The site on carboxymuconolactone decarboxylase posed a problem of mixed chemistry. Its helices and loops were crowded with glutamates, interspersed with basic residues and a few hydrophobic side chains. A nanobody covering this surface had to make up for the water it displaced from all those charges. Every structure and every effect on binding described here was computed, not measured.

Target sequence: MELSMDKGNKFVEETQSPESAAAWKKQLDEFAPGSSDWVVGAVFGGTYQREGLELRDRQMLNMAALAAMGGVEPQLTGHIKTAVDVAGMSKEEVAECFVHLMPYIGVPKTLAAMRCMKAALEG

Starting nanobody, the first baseline: QLQLVESGGGLVQAGGSMRLSCAASGTGPIYVMGWHRQAPGKQRELVAKISSRGTKYDDSVKGRFTISRDNTKNTVYLQMNSLKVEDTAVYYCAAISLGRGLKEYWGQGTQVTVSS

A model of the two together, with the target as the first chain:
Amino acid sequence: MELSMDKGNKFVEETQSPESAAAWKKQLDEFAPGSSDWVVGAVFGGTYQREGLELRDRQMLNMAALAAMGGVEPQLTGHIKTAVDVAGMSKEEVAECFVHLMPYIGVPKTLAAMRCMKAALEG
Amino acid sequence: QLQLVESGGGLVQAGGSMRLSCAASGTGPIYVMGWHRQAPGKQRELVAKISSRGTKYDDSVKGRFTISRDNTKNTVYLQMNSLKVEDTAVYYCAAISLGRGLKEYWGQGTQVTVSS
Repeated sequence: MELSMDKGNKFVEETQSPESAAAWKKQLDEFAPGSSDWVVGAVFGGTYQREGLELRDRQMLNMAALAAMGGVEPQLTGHIKTAVDVAGMSKEEVAECFVHLMPYIGVPKTLAAMRCMKAALEG
Repeated sequence: QLQLVESGGGLVQAGGSMRLSCAASGTGPIYVMGWHRQAPGKQRELVAKISSRGTKYDDSVKGRFTISRDNTKNTVYLQMNSLKVEDTAVYYCAAISLGRGLKEYWGQGTQVTVSS
């Protein structure tokens, strides 16, 4: 698997606002300089660049994992935004993803995910 | 696999208008479409791009050029108004697919010549 800073940087540029990207990079780099480069190269320039899944599939997996994890509302909100704004999912389809997860994550985490959806799409 | 076909170029007098079209054919979603231009002896430069996140224009064309997109036809348009001699270039359509990794696609180019 190739890890590419160039593809990662371009992917971030096309999928996130400059303000959003700067915020999480600063959060990582402020106390651990260069740590945001791992995310750019390994995630956006790495796993996202594999041809085996569509962007939409990756966003659904990410939303499922983050909803199940809990306590990561900024990340879940950001991935919901990408799912709708870039990957072409409707808000109804995002809601159906969280309803589908409810037997596995329970009502409280499903409600938390719905709050993140409201924040991402109405906000 | 995407193919991009530009049309609409040609000769126009300074101050005139011209509309470029670029149709994309192939499979898969196209997330970004846009136009670049290359004058003789110069490097290819971004003119305008459009995506679900909005539009971006080079400063030299702001207020004169408008990019738009028909998602049902996978076609991007560049409306060029108030053309100047310095707009003379080969105009290339570009597309970015993000679905199964980031991939860039380019058209063959269409000549735009602005005479004084």

Residues were numbered sequentially along each chain, not by an antibody scheme.

## Mutant 1: R53D

Binder Arg53, in CDR2, lay against target Thr15 and Gln16 and hydrogen-bonded to the Gln16 backbone. In the R53D mutant, predicted recognition of the target was far poorer. No reliable pose emerged; repulsion from nearby target Glu13 and Glu14 was a possible cause.

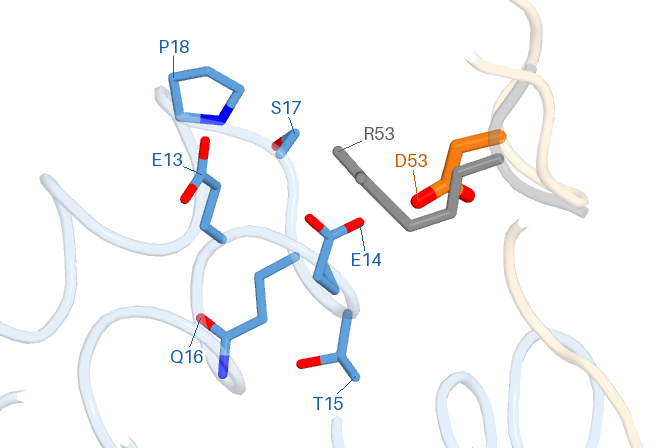
R53D near target Thr15 and Gln16, with the old side chain gray, the new one orange and target residues blue. Here and below, any dashes link polar atoms that lie close in one sampled model; a bond that most other predictions lack is treated as absent in the text.

## Mutant 2: S52G

Binder Ser52, in CDR2, hydrogen-bonded to the backbone of target Asp85. Taken on its own, S52G appeared neutral for predicted binding and was not kept. Glycine only grazed Asp85, suggesting that the bond was dispensable.

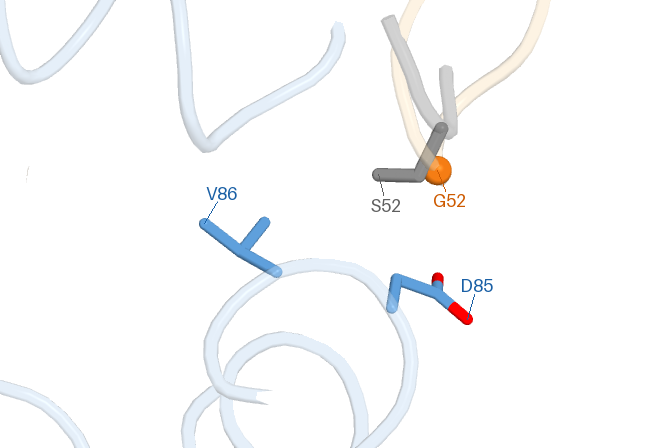
S52G beside target Asp85 and Val86.

## Mutant 3: L98Q

Binder Leu98, in CDR3, rested on target Phe11. When modeled, L98Q appeared to impair binding severely. The nanobody could not be placed with confidence, perhaps because a polar amide was a poor partner for the aromatic ring.

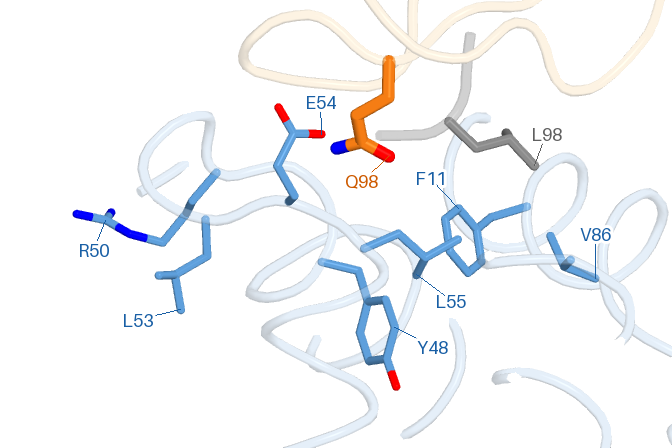
L98Q laid onto the baseline pose, near target Phe11 and Leu55.

## Mutant 4: R53L, G99N, L102I

Binder Arg53 touched target Thr15 and Gln16. In CDR3, Gly99 shared a backbone hydrogen bond with target Leu55, while Leu102 met target Lys10 and bonded through its backbone to Gln49. The combination was a predicted improvement and became the baseline.

Binder Leu53 kept the packing but lost the Gln16 hydrogen bond. Asn99 added contact with target Glu54 and a further bond to the Leu55 backbone, and Ile102 added packing against target Lys7 and Gln49. Binder Arg100 lost its bond to target Gly52. Broader packing probably helped, though no single mutation could be credited.

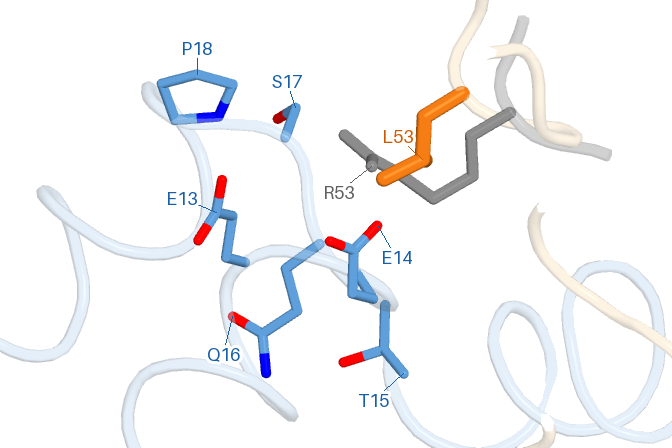
R53L beside target Thr15 and Gln16.

## Mutant 5: Y31F, V32Y, R100K

In CDR1, Tyr31 touched target Val86 and Val32 touched target Glu14. In CDR3, Arg100 lay along target Glu51, Leu53 and Glu54, bonding to the Glu51 backbone and pairing with Glu54. Predicted binding deteriorated versus the baseline.

Phe31 gained target Glu14 and Thr15, but Tyr32 scarcely reached Glu14. Lys100 lost the salt bridge and backbone bond, hinting that charge alone could not replace arginine's branched array of hydrogen-bond donors.

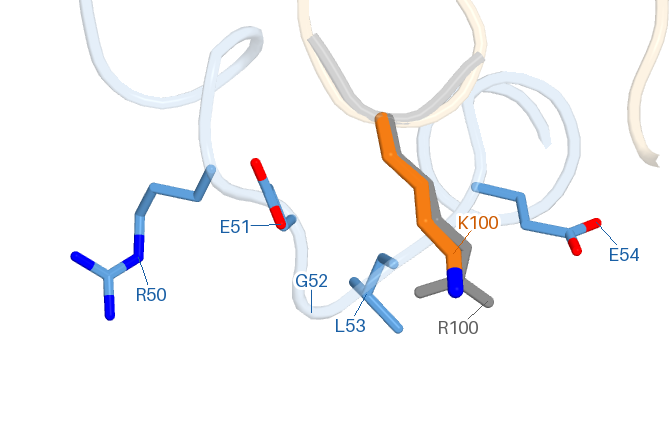
R100K against the target loop from Arg50 to Glu54.

## Mutant 6: L53K, N99K, R100H

Binder Leu53 covered target Thr15 and Gln16, Asn99 met target Glu54 and Leu55, and Arg100 held the acidic loop. The triple change seemed to hurt modeled binding.

Lys53 traded packing for bonds to the target Glu13 and Gln16 backbones. Lys99 formed a salt bridge with target Glu54, while His100 merely rested against it. The new polar contacts apparently did not repay the lost ones.

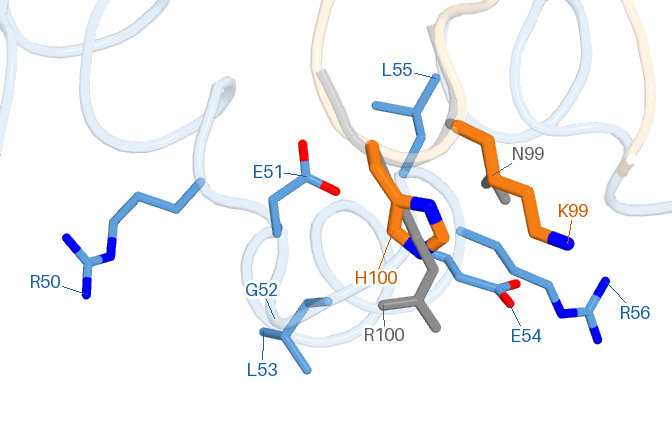
R100H and N99K near target Glu51, Glu54 and Leu55.

## Mutant 7: I96D

Binder Ile96, in CDR3, leaned on target Glu14. In the I96D mutant, predicted recognition was intact but no better, so the baseline stood.

Asp96 paired with target Lys10 but sat near the like charge of Glu14, which lost its salt bridge to binder Lys49. Binder Lys56 gained one with target Glu13. Gains and losses plausibly cancelled.

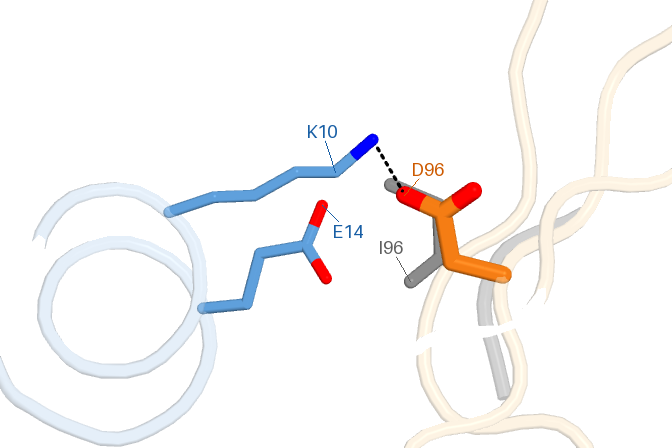
I96D with target Lys10 and Glu14.

## Mutant 8: S52G, I96L

Binder Ser52 touched and hydrogen-bonded to target Asp85, and Ile96 contacted target Glu14. Taken together, S52G and I96L appeared to favor predicted binding, and both were carried forward.

Binder Gly52 nearly let go of Asp85, whereas Leu96 spanned target Lys10 and Glu14. Elsewhere, Arg100 regained its bond to target Gly52 and Ile102 reached target Phe11. Since S52G alone had been neutral, leucine's fit against the carbon stems of the charged pair was the likelier cause, although the background had changed.

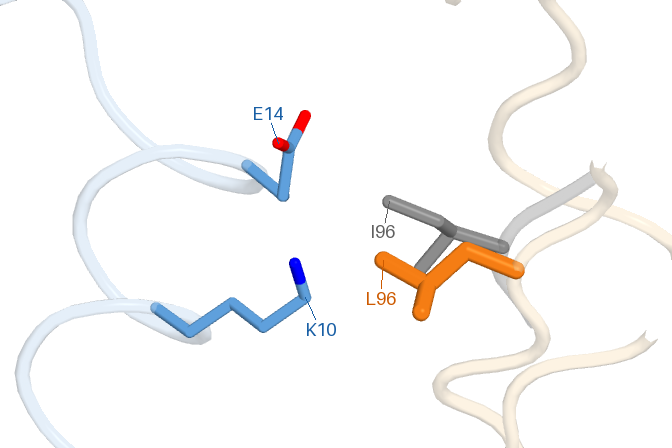
I96L with target Lys10 and Glu14.

## Mutant 9: Y31R, L53E, R100I

Binder Tyr31 touched target Leu55 and Val86, binder Leu53 covered target Glu14 through Gln16, and Arg100 gripped the acidic loop. Modeled jointly, the mutations appeared to impair binding greatly.

Arg31 exchanged Leu55 for Glu14, Glu53 found no lasting partner, and Ile100 made no polar contacts. Binder Lys49 also lost its salt bridges to target Glu13 and Glu14. As with R53D, an acid at binder position 53 may have been repelled.

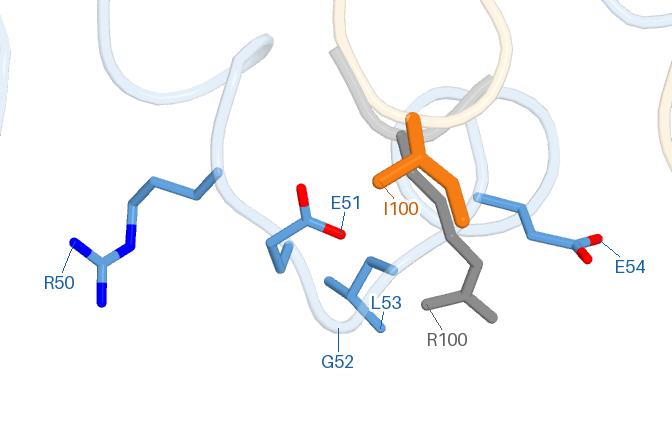
R100I beside target Glu51, Leu53 and Glu54.

## Mutant 10: L98I, R100H, I102V

Binder Leu98 touched target Phe11 and Glu14, Arg100 paired with target Glu54, and Ile102 sat among target Lys7, Lys10, Phe11 and Gln49. This set was a predicted setback.

Ile98 kept Phe11 and swapped Glu14 for target Leu55, while Val102 retained isoleucine's partners. His100 still bonded to the loop backbone but lacked the salt bridge, a plausible contributor that was not isolated.

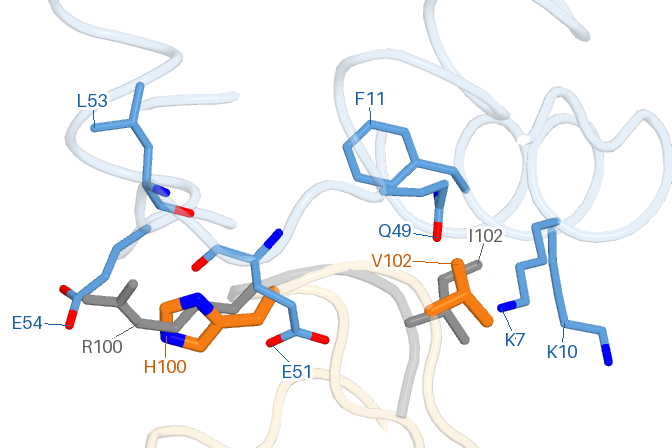
R100H and I102V with target Lys10, Phe11, Glu51 and Glu54.

## Mutant 11: L96F, L98Q, N99R

Binder Leu96 spanned target Lys10 and Glu14, Leu98 met target Phe11 and Glu14, and Asn99 engaged target Glu54 and Leu55. Computed binding deteriorated sharply versus the baseline. There was no trustworthy pose to inspect, but the earlier result for L98Q suggested that it could have sufficed.

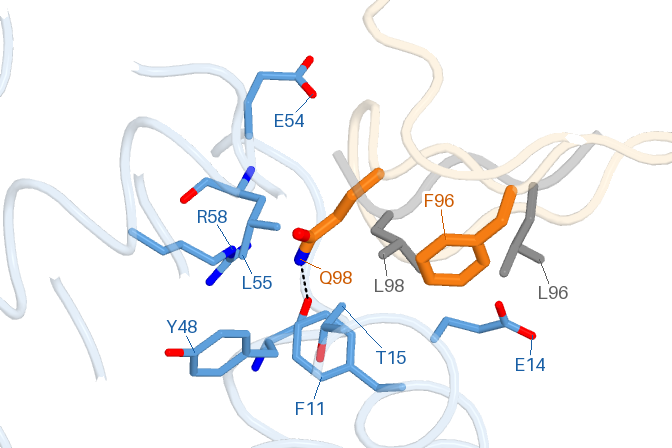
L98Q and L96F near target Phe11 and Glu14.

## Mutant 12: Y31H

Binder Tyr31 lay against target Leu55 and Val86. The Y31H change seemed to help predicted binding and entered the baseline.

His31 kept both partners, and binder Lys56 gained a salt bridge to target Glu13. The smaller ring may have fitted more easily, but the local contacts did not explain the gain.

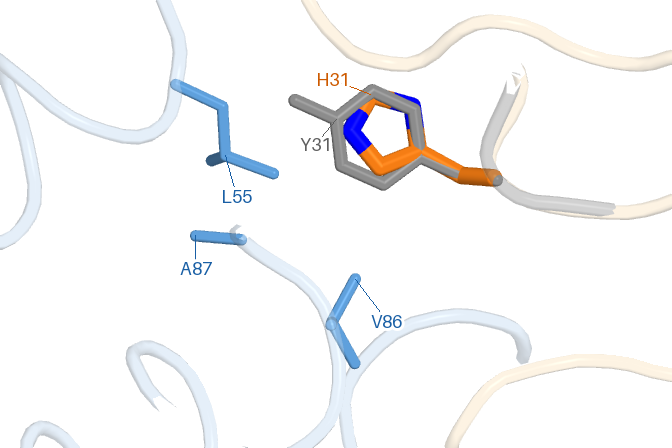
Y31H beside target Leu55, Val86 and Ala87.

## Mutant 13: V32H, L98W

Binder Val32 and Leu98 both touched target Glu14, and Leu98 also met target Phe11. In this double mutant, predicted recognition was much poorer. No dependable pose was found; either larger ring might have crowded the target helix.

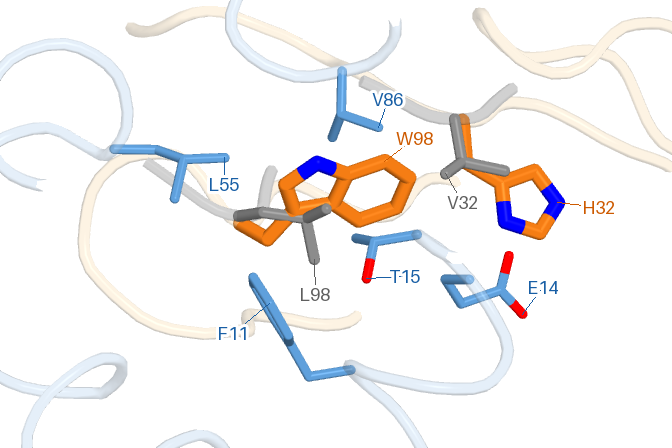
L98W and V32H near target Phe11, Glu14 and Thr15.

## Mutant 14: K49N, L98K, G101N

Binder Lys49, in CDR2, paired with target Glu13 and Glu14. Leu98 touched target Phe11 and Glu14, and Gly101, in CDR3, skimmed target Tyr48 through Arg50. Taken as a group, the mutations appeared to disfavor modeled binding strongly.

The pose was uncertain. Removing the lysine's charge and placing a new charge beside Phe11 were both plausible costs.

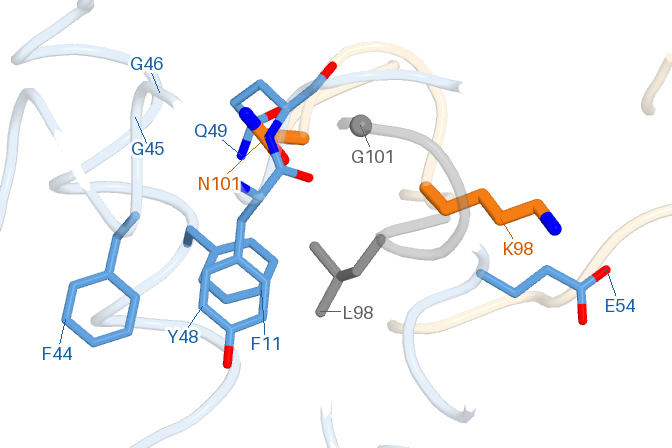
L98K and G101N laid onto the baseline pose, near target Phe11, Tyr48 and Gln49.

## Mutant 15: I102D

Binder Ile102 nestled among target Lys7, Lys10, Phe11 and Gln49. As modeled, I102D appeared to impair binding badly.

Asp102 kept only the backbone bond to Gln49 and paired with neither lysine. Binder Arg100 also lost its bonds to the target loop backbone. Despite its charges, this patch apparently acted as a hydrophobic surface of lysine stems and an aromatic ring.

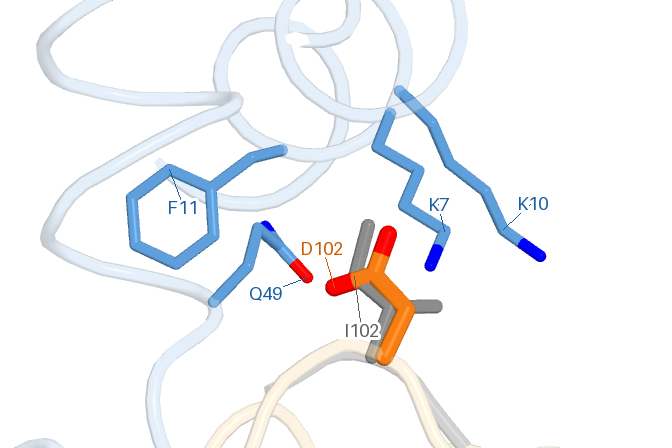
I102D among target Lys7, Lys10, Phe11 and Gln49.

## Mutant 16: S51Y, L53T, E104R

Binder Ser51, in CDR2, had no persistent target contact. Binder Leu53 touched target Glu14 through Gln16 and Val86, and Glu104, in CDR3, paired with target Lys10. The trio was predicted to be a large setback.

No pose was convincing. Arg104 might have repelled Lys10, but added bulk at 51 or reduced packing at 53 could also have contributed.

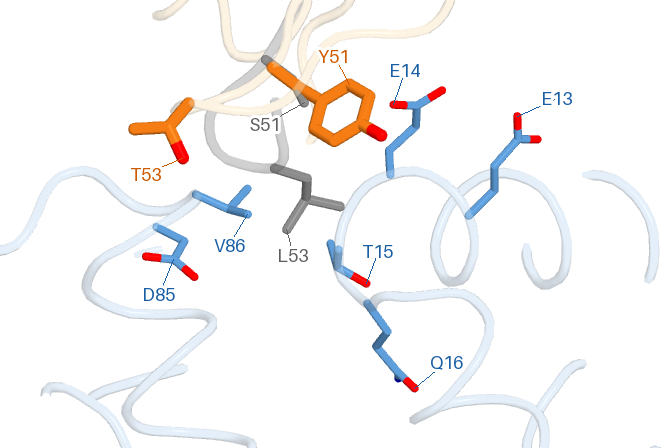
L53T and S51Y laid onto the baseline pose, near target Glu14, Gln16 and Val86.

## Mutant 17: H31W

Binder His31 rested on target Leu55 and Val86. With H31W, predicted binding fell far below the baseline.

Trp31 kept both partners, reached target Ala87 and bonded to the Val86 backbone. However, binder Leu53 lost Val86 and binder Leu98 lost target Glu14. The bulky indole probably gained its contacts by unseating other parts of the interface.

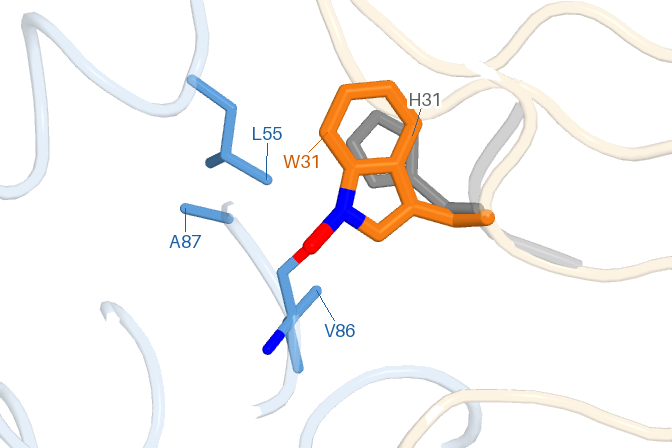
H31W beside target Leu55, Val86 and Ala87.

## Mutant 18: G52Y, N99Y, G101M

Binder Gly52 brushed target Asp85, Asn99 engaged target Glu54 and Leu55, and Gly101 lightly touched target Tyr48 through Arg50. The combined change seemed to hurt computed binding severely.

Tyr52 reached target Thr15, Asp85 and Val86, Tyr99 hydrogen-bonded to Glu54, and Met101 met target Gln49 and Glu51. Meanwhile binder His31, Leu53 and Leu98 lost target Leu55, Val86 and Glu14, respectively. Added bulk again seemed to displace existing packing.

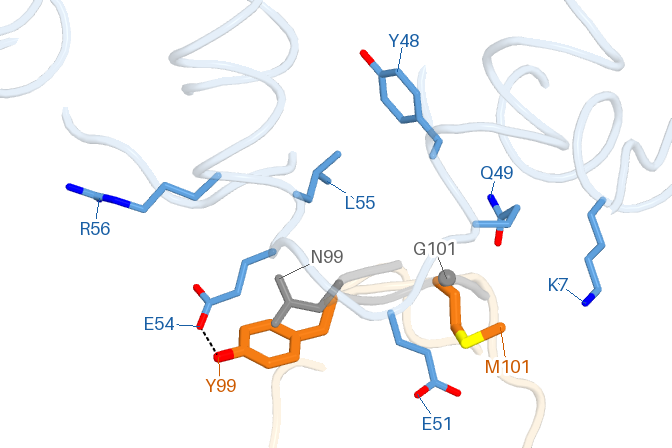
N99Y and G101M near target Gln49, Glu51, Glu54 and Leu55.

## The resulting design

Mutant 12 was the best overall, carrying Y31H, S52G, R53L, I96L, G99N and L102I. Its interface was modeled with confidence, and its predicted binding was far better than that of the starting nanobody.

Final sequence: QLQLVESGGGLVQAGGSMRLSCAASGTGPIHVMGWHRQAPGKQRELVAKISGLGTKYDDSVKGRFTISRDNTKNTVYLQMNSLKVEDTAVYYCAALSLNRGIKEYWGQGTQVTVSS

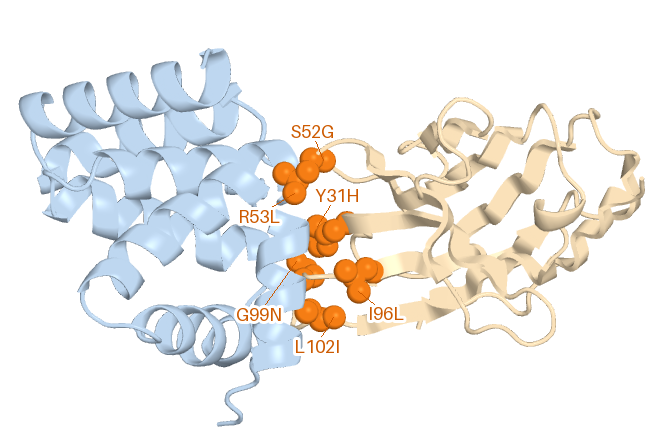
The final complex, with the target pale blue, the binder pale orange and side chains that differ from the start as orange spheres.

## What the predictions favored

Although the site was acidic, the predictions favored aliphatic packing across much of it: binder Leu98 on target Phe11, Ile102 among target Lys7, Lys10, Phe11 and Gln49, and binder Leu53 along target Glu14 through Gln16. Single mutations supported positions 98 and 102 most clearly. Leucine appeared to suit position 96, which also tolerated aspartate. At position 31, histidine was preferred to tyrosine and strongly preferred to tryptophan.

Polar contacts surrounded this packing. Binder Arg100 held target Glu54 and the loop backbone, and Asn99 bonded to the target Leu55 backbone. Every mutant lacking Arg100 fared worse, though each carried other mutations. Binder Lys49, Lys56 and Lys103 paired with target glutamates, and Glu104 with target Lys10, but none was tested alone.

The predictions disfavored acids at binder positions 53 and 102, glutamine at 98, and added bulk that won new contacts at the expense of existing packing.